# Designing a minibinder against a DUF503 domain-containing protein

Our target is a DUF503 domain-containing protein from a Marinimicrobia bacterium.

Target sequence: MAVGILHLELRLLSPRSLKEKRSILKPLKNYLQKTHGVSVAEVEHQDSWQLTGLEIALVSNDRSFLQTALSQLSRSLENKFPVMLSREQVELR

Starting binder sequence: SPEEEEAQEDFEFASKSLRFTIRKLKKILASPDPKSPESKESADALKLWADHLMEEYFGSLLPEQQEKILKLYAEVEEIYNKIMN

Predicted starting complex, target first:
Amino acid sequence: MAVGILHLELRLLSPRSLKEKRSILKPLKNYLQKTHGVSVAEVEHQDSWQLTGLEIALVSNDRSFLQTALSQLSRSLENKFPVMLSREQVELR
Amino acid sequence: SPEEEEAQEDFEFASKSLRFTIRKLKKILASPDPKSPESKESADALKLWADHLMEEYFGSLLPEQQEKILKLYAEVEEIYNKIMN
């Protein structure tokens, strides 16, 4: 059994306030949790309008599944929210 | 006034976000398989975000801004329903 962690840094292109940032992040986090069954938390850049650092966790017996599923999340987000990938790293434990 | 300035900023953000949503939904509808499970998943995510924007921003807008936002949201609903039905 393994825990996959996706470390994801996103640039938010439209917000001009923390209120507007939350208006993107809240539905984005909800989408990840409901559609992909992951746990999500903002862990960096909480004071920035322009950046967010997320940690996304998933548990499985299948390490190959973890790598594939987590590696695909950033592209899915760019197609649905006004965000751009800045950094992405998958970690298996 | 400060209240009118905040409403204008909220209107601009909500409008831009709904136009982004419309653009993405139109792209899905124009794709080779607009009713695939992948297309419907993307449409659902876009609709969820549009619904959140309405919930958060609509009530604080000026009446003429509300009228414009409802028009954009109706277009979101129209395209979304074409994908899902």

All the structures and binding outcomes here are computed predictions, not measurements.

1. We begin in the binder's second helix, changing Glu41 to Lys, and predicted affinity falls sharply. The glutamate rests against the target's Thr35, whereas with lysine the model cannot place the binder reliably. Reversing the charge may be unwelcome on a target face that carries several lysines of its own, though the Thr35 contact alone does not explain so large a loss. We keep Glu41.

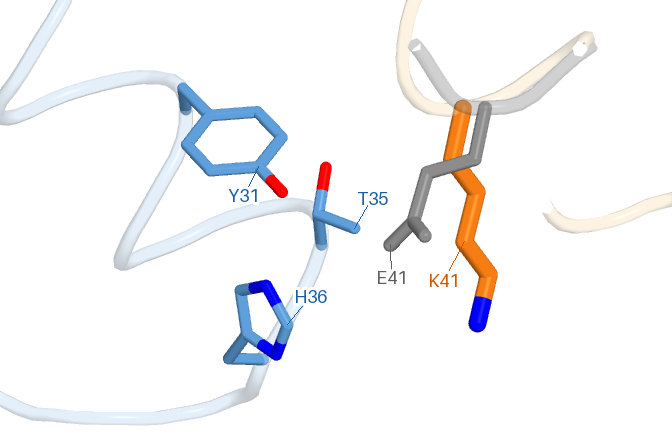
Glu41 to Lys beside the target's Tyr31, Thr35 and His36, with the old side chain in gray, the new one in orange and target residues in blue. These views use one predicted model apiece and draw its polar contacts as dashes; the description keeps to bonds found in a majority of the models.

2. Further along that helix, we change Glu56 to Arg. This variant ranks far worse. Glu56 only grazes the target's Ser23, yet arginine leaves us without a trustworthy model of the complex. With the target's Lys19 and Arg22 in the neighborhood, a plausible reading is that an acidic side chain suits this spot and a basic one is repelled. The starting design remains the parent sequence.

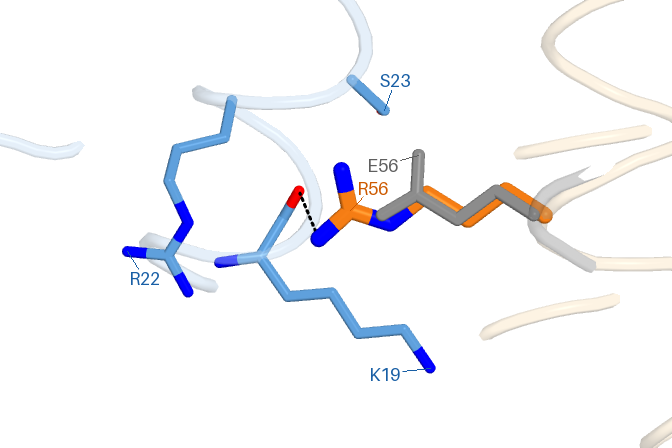
Glu56 to Arg, shown with the target's Lys19, Arg22 and Ser23.

3. In the first helix, changing Phe20 to Leu makes the binder much less likely to bind, by the model. The phenyl ring lies against a target loop, at Lys80, Phe81 and Pro82, and with leucine no convincing arrangement emerges. Leucine is hydrophobic too, so the loop probably needs the size and flat face of the ring. Phe20 stays.

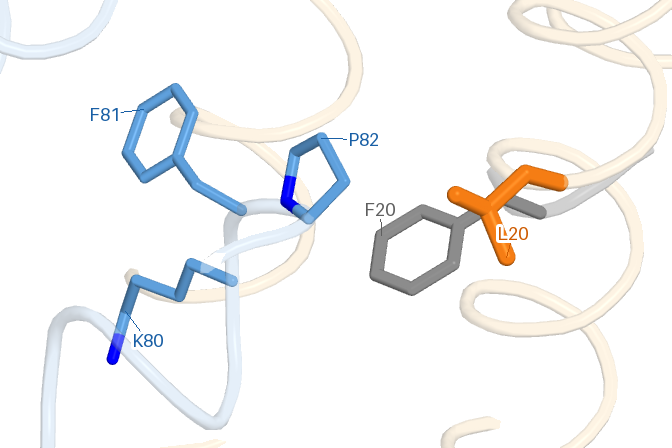
Phe20 to Leu next to Lys80, Phe81 and Pro82 of the target.

4. Earlier in the first helix we change Asp10 to Gln, and the modelled interaction gets much weaker. Asp10 forms a salt bridge with the target's Lys19. Glutamine is longer and uncharged, so it cannot reproduce that pairing, and the binder's position becomes uncertain. I take this to suggest that the salt bridge helps anchor the helix, and we retain the aspartate.

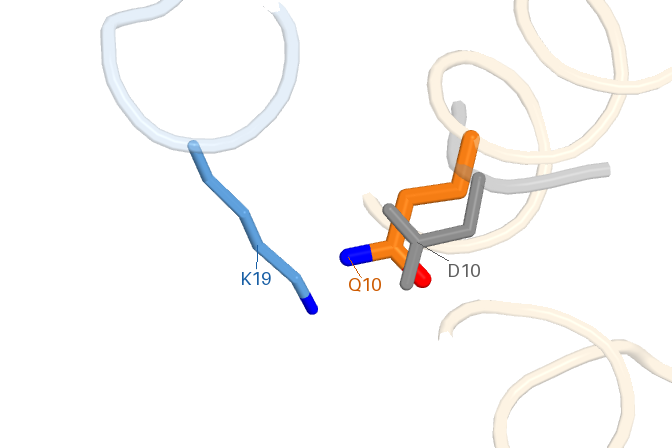
Asp10 to Gln, with the target's Lys19.

5. Two residues along, changing Glu12 to Gln leaves predicted affinity about where it was. A salt bridge to the target's Arg16 disappears, and the glutamine finds no lasting partner. The binder's His52 also loses touch with the target's Lys26. Salt bridges evidently differ in value, and water may readily compensate for this one. With nothing gained, the parent sequence is unchanged.

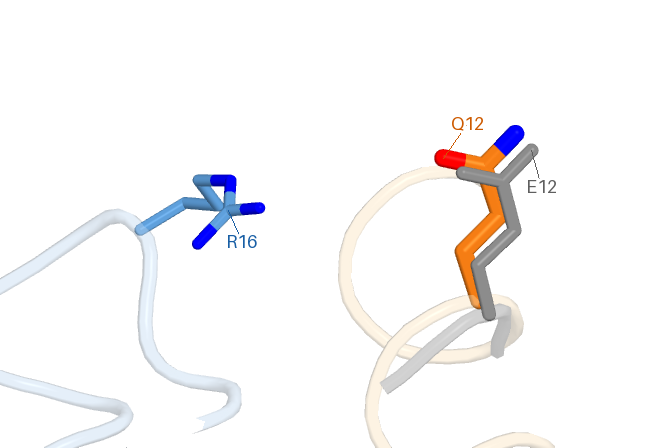
Glu12 to Gln, with the target's Arg16.

6. Still in the first helix, we change Lys24 to Gln, and the variant is predicted to bind more tightly. The lysine merely brushes the target's Glu78 and Asn79, while the glutamine makes a hydrogen bond to the backbone of Asn79. A shorter side chain ending in an amide seems better matched to this loop, enough to outweigh the loss of the contact between binder His52 and target Lys26. The Gln24 variant becomes the parent sequence.

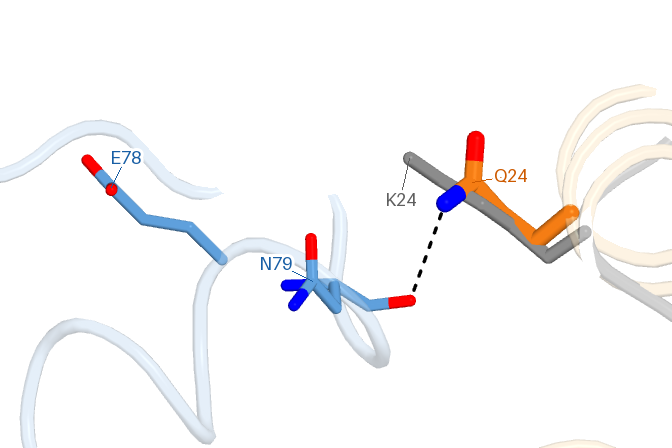
Lys24 to Gln beside the target's Glu78 and Asn79.

7. Next comes Phe13 to Glu, also in the first helix. The result ranks far below the parent sequence. Phe13 lies across the target's Glu20, Ser23 and Ile24, and without it the model settles on no dependable binding mode. We have removed a broad nonpolar surface and put a negative charge near the target's Glu20, and either could be responsible. We keep the phenylalanine.

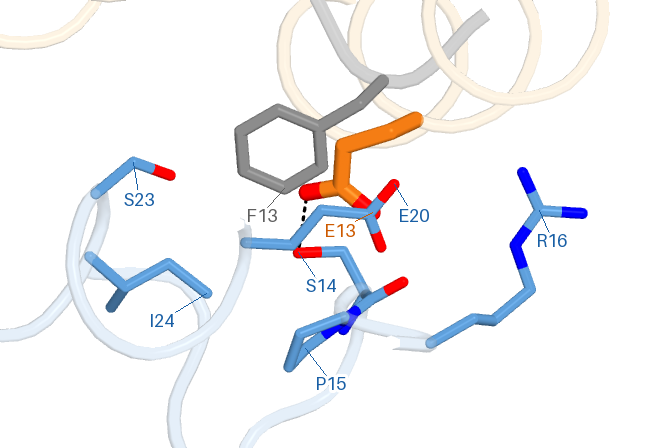
Phe13 to Glu among the target's Ser14, Pro15, Arg16, Glu20, Ser23 and Ile24.

8. Back in the second helix, Leu48 to Phe makes little difference to the ranking. The leucine has no persistent contact with the target here, and the larger ring reaches the target's Pro27 and Asn30. So added contact need not improve a prediction, perhaps because this one is peripheral. Leu48 remains.

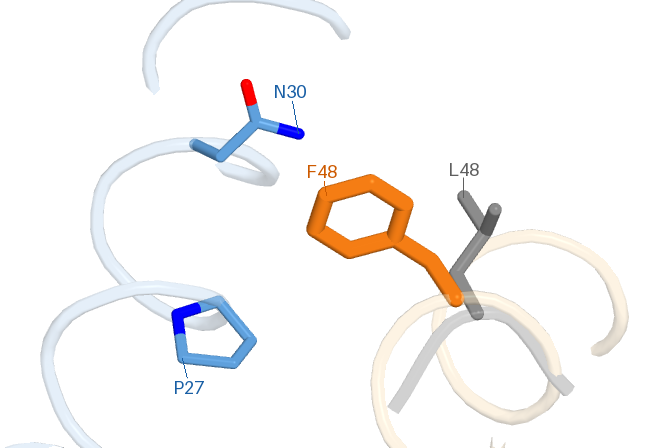
Leu48 to Phe, shown with Pro27 and Asn30 of the target.

9. At the neighboring position we change Trp49 to Phe, and predicted affinity rises substantially. Tryptophan donates a hydrogen bond to the backbone of the target's Ser23 and sits against Pro27, Phe81 and Pro82. Phenylalanine gives up the hydrogen bond, keeps the nonpolar contacts and adds the target's Ile24. Meanwhile binder Leu48 gains target Tyr31, and binder His52 regains target Lys26. The smaller ring probably fits this hydrophobic patch better and lets the whole helix settle against the target. Our parent sequence now carries both Gln24 and Phe49.

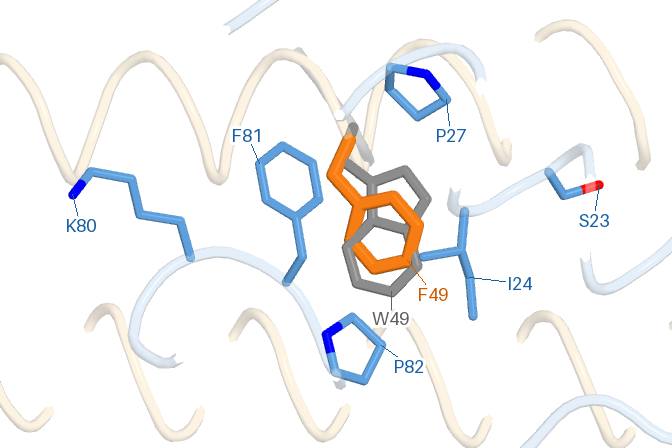
Trp49 to Phe with the target's Ser23, Ile24, Pro27, Lys80, Phe81 and Pro82.

10. On this new background we repeat Leu48 to Phe, and the modelled interaction is about as strong as before. Leucine now touches the target's Pro27 and Tyr31. Phenylalanine keeps Pro27 but trades Tyr31 for Asn30, and the binder's Glu41 picks up a salt bridge with the target's Lys80. These exchanges appear to balance out, so we stay with leucine.

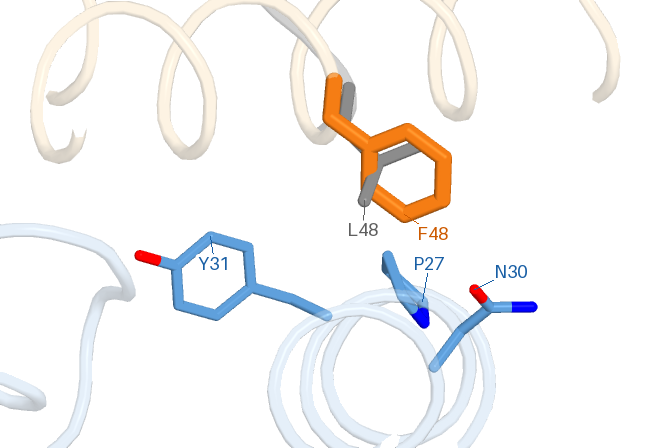
Leu48 to Phe alongside the target's Pro27, Asn30 and Tyr31.

11. Changing Ser42 to Ala, in the second helix, gives a variant predicted to bind more weakly. Serine sits against the target's Lys80, and alanine hardly reaches it. Elsewhere, binder Glu6 loses its salt bridge with target Lys19, and binder Leu48 leaves target Tyr31. The hydroxyl, which hydrogen-bonds to Lys80 in the starting design, may help seat this helix. We keep Ser42.

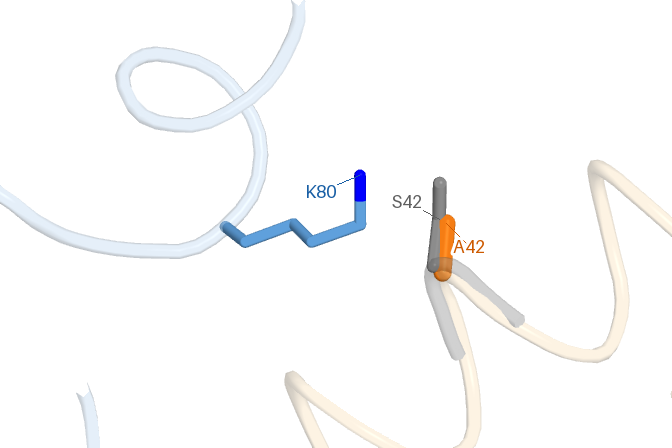
Ser42 to Ala, with the target's Lys80.

12. We return to the first helix with Phe13 to Leu, and predicted affinity drops steeply. Leucine still meets the target's Glu20 but misses Ser23 and Ile24. The binder's Lys16 gains a hydrogen bond to the backbone of target Ser14 and a salt bridge with target Glu20. In the second helix, however, Leu48 loses the target's Tyr31, His52 loses the target's Ser23, and Tyr57 loses its hydrogen bond to that serine. No charge is introduced this time, so losing the ring seems damaging in itself. Phe13 stays.

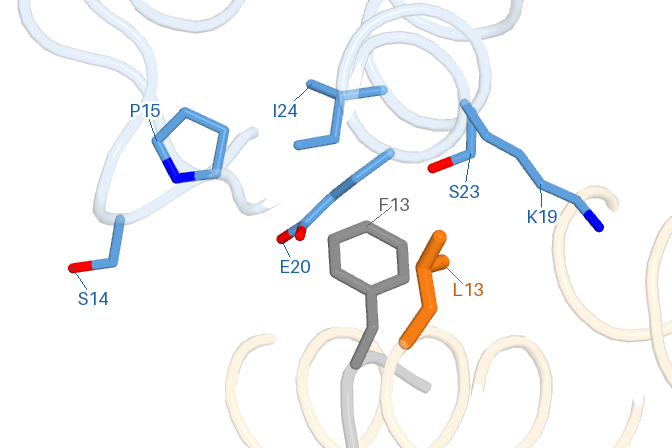
Phe13 to Leu, shown with the target's Ser14, Pro15, Lys19, Glu20, Ser23 and Ile24.

13. With Phe13 to Val, the binder is far less likely to bind, by the model. Valine likewise reaches only the target's Glu20. Binder Lys16 makes the same new polar contacts, and binder Leu48 again parts from target Tyr31. This short, branched side chain probably leaves too much of the ring's space empty, and it is less suited to a helix as well. The parent sequence stands.

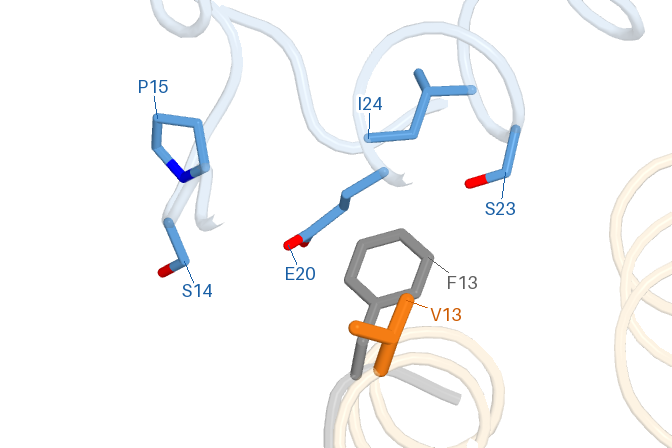
Phe13 to Val, shown with the target's Ser14, Pro15, Glu20, Ser23 and Ile24.

14. Then we change Phe13 to Met, which ranks much worse than the parent sequence. The long, flexible side chain reaches the target's Glu20 and Ile24, though not Ser23. Binder Lys16 again engages target Ser14 and Glu20, while the binder's Glu41, Leu48 and Tyr57 lose the target's Thr35, Tyr31 and Lys19, respectively. Taken together, the replacements suggest that hydrophobicity and reach are insufficient here, and that the broad, rigid ring helps position the rest of the interface. We retain it.

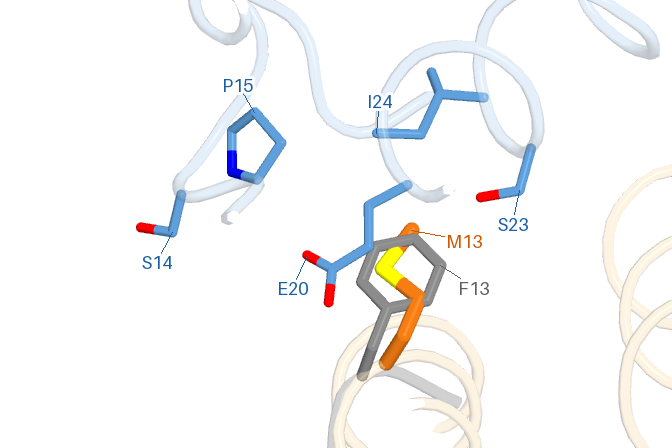
Phe13 to Met, shown with the target's Ser14, Pro15, Glu20, Ser23 and Ile24.

15. In the second helix we change Glu56 to Ala, and the modelled interaction gets weaker. In this parent sequence the glutamate hydrogen-bonds to the target's Ser23, whereas alanine holds no contact. The salt bridge from binder Glu6 to target Lys19 also goes. Recall that arginine did very poorly here in the starting design. Both results fit a preference for an acidic hydrogen-bond acceptor, so Glu56 stays.

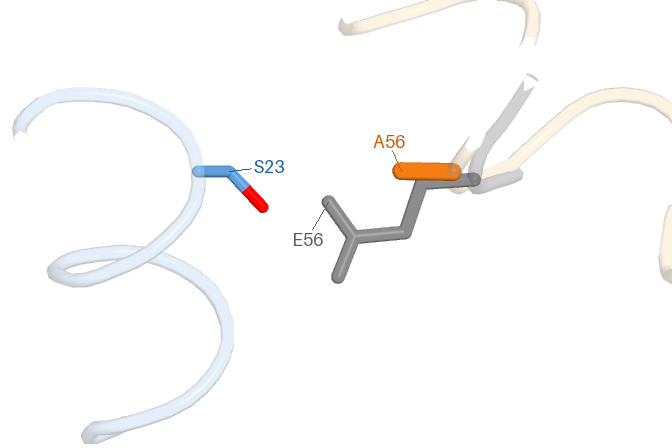
Glu56 to Ala, with the target's Ser23.

16. Near the start of the first helix, Glu6 to Gln ranks about level with the parent sequence. The salt bridge to the target's Lys19 is lost, with no stable contact in its place. Binder Asp10 pairs with the same lysine and appears to be the more important partner. This also suggests that losing the Glu6 bridge is not the main problem in the Ala42 and Ala56 variants. We leave Glu6 as it is.

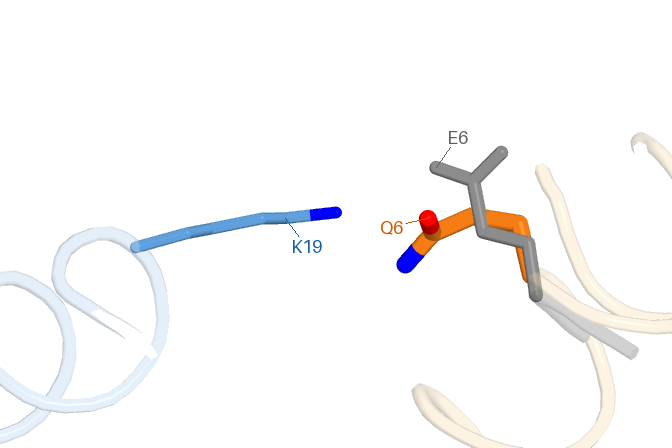
Glu6 to Gln, with the target's Lys19.

17. One helical turn along, we change Glu9 to Gln, and predicted affinity is essentially unchanged. The glutamate only skims the target's Glu20, while glutamine can donate a hydrogen bond to it, and does. That sounds favorable, but the bond may be worth little more than those both groups could make with water. The change is not carried forward.

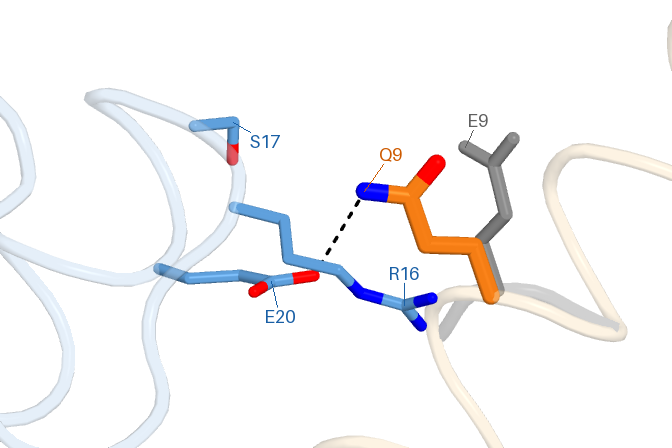
Glu9 to Gln near the target's Arg16, Ser17 and Glu20.

The best design overall is therefore the variant with Lys24 to Gln and Trp49 to Phe. It ranks far better than the starting design, and the model is confident of its interface.

Final binder sequence: SPEEEEAQEDFEFASKSLRFTIRQLKKILASPDPKSPESKESADALKLFADHLMEEYFGSLLPEQQEKILKLYAEVEEIYNKIMN

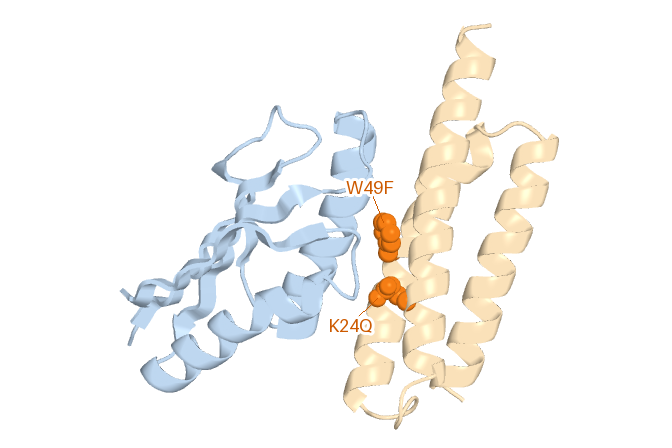
The whole final complex, with the target in pale blue, the binder in pale orange and the side chains that differ from the start, Gln24 and Phe49, as orange spheres.

So what does this target want from a binder? The predictions favor phenylalanines at the heart of the interface. Binder Phe13 covers the target's Glu20, Ser23 and Ile24, binder Phe20 meets the target loop from Lys80 to Pro82, and binder Phe49 spans the target's Ile24, Pro27, Phe81 and Pro82. The binder's Ala45, Leu46, His52 and Tyr57 add surrounding contacts, but their preferences are untested.

Around that core, the predictions favor particular polar side chains on the binder: Asp10 for the target's Lys19, Gln24 for the backbone of target Asn79, Ser42 beside target Lys80, Glu41 by target Tyr31 and Thr35, and Glu56 for target Ser23. There is more freedom at binder positions 6, 9 and 12, which each tolerate glutamine, and at 48, which takes leucine or phenylalanine.

The things to avoid on the binder, by these predictions, are non-aromatic replacements at 13 and 20, the bulkier tryptophan at 49, positive charges at 24, 41 and 56, loss of the aspartate at 10, and trimming 42 or 56 to alanine.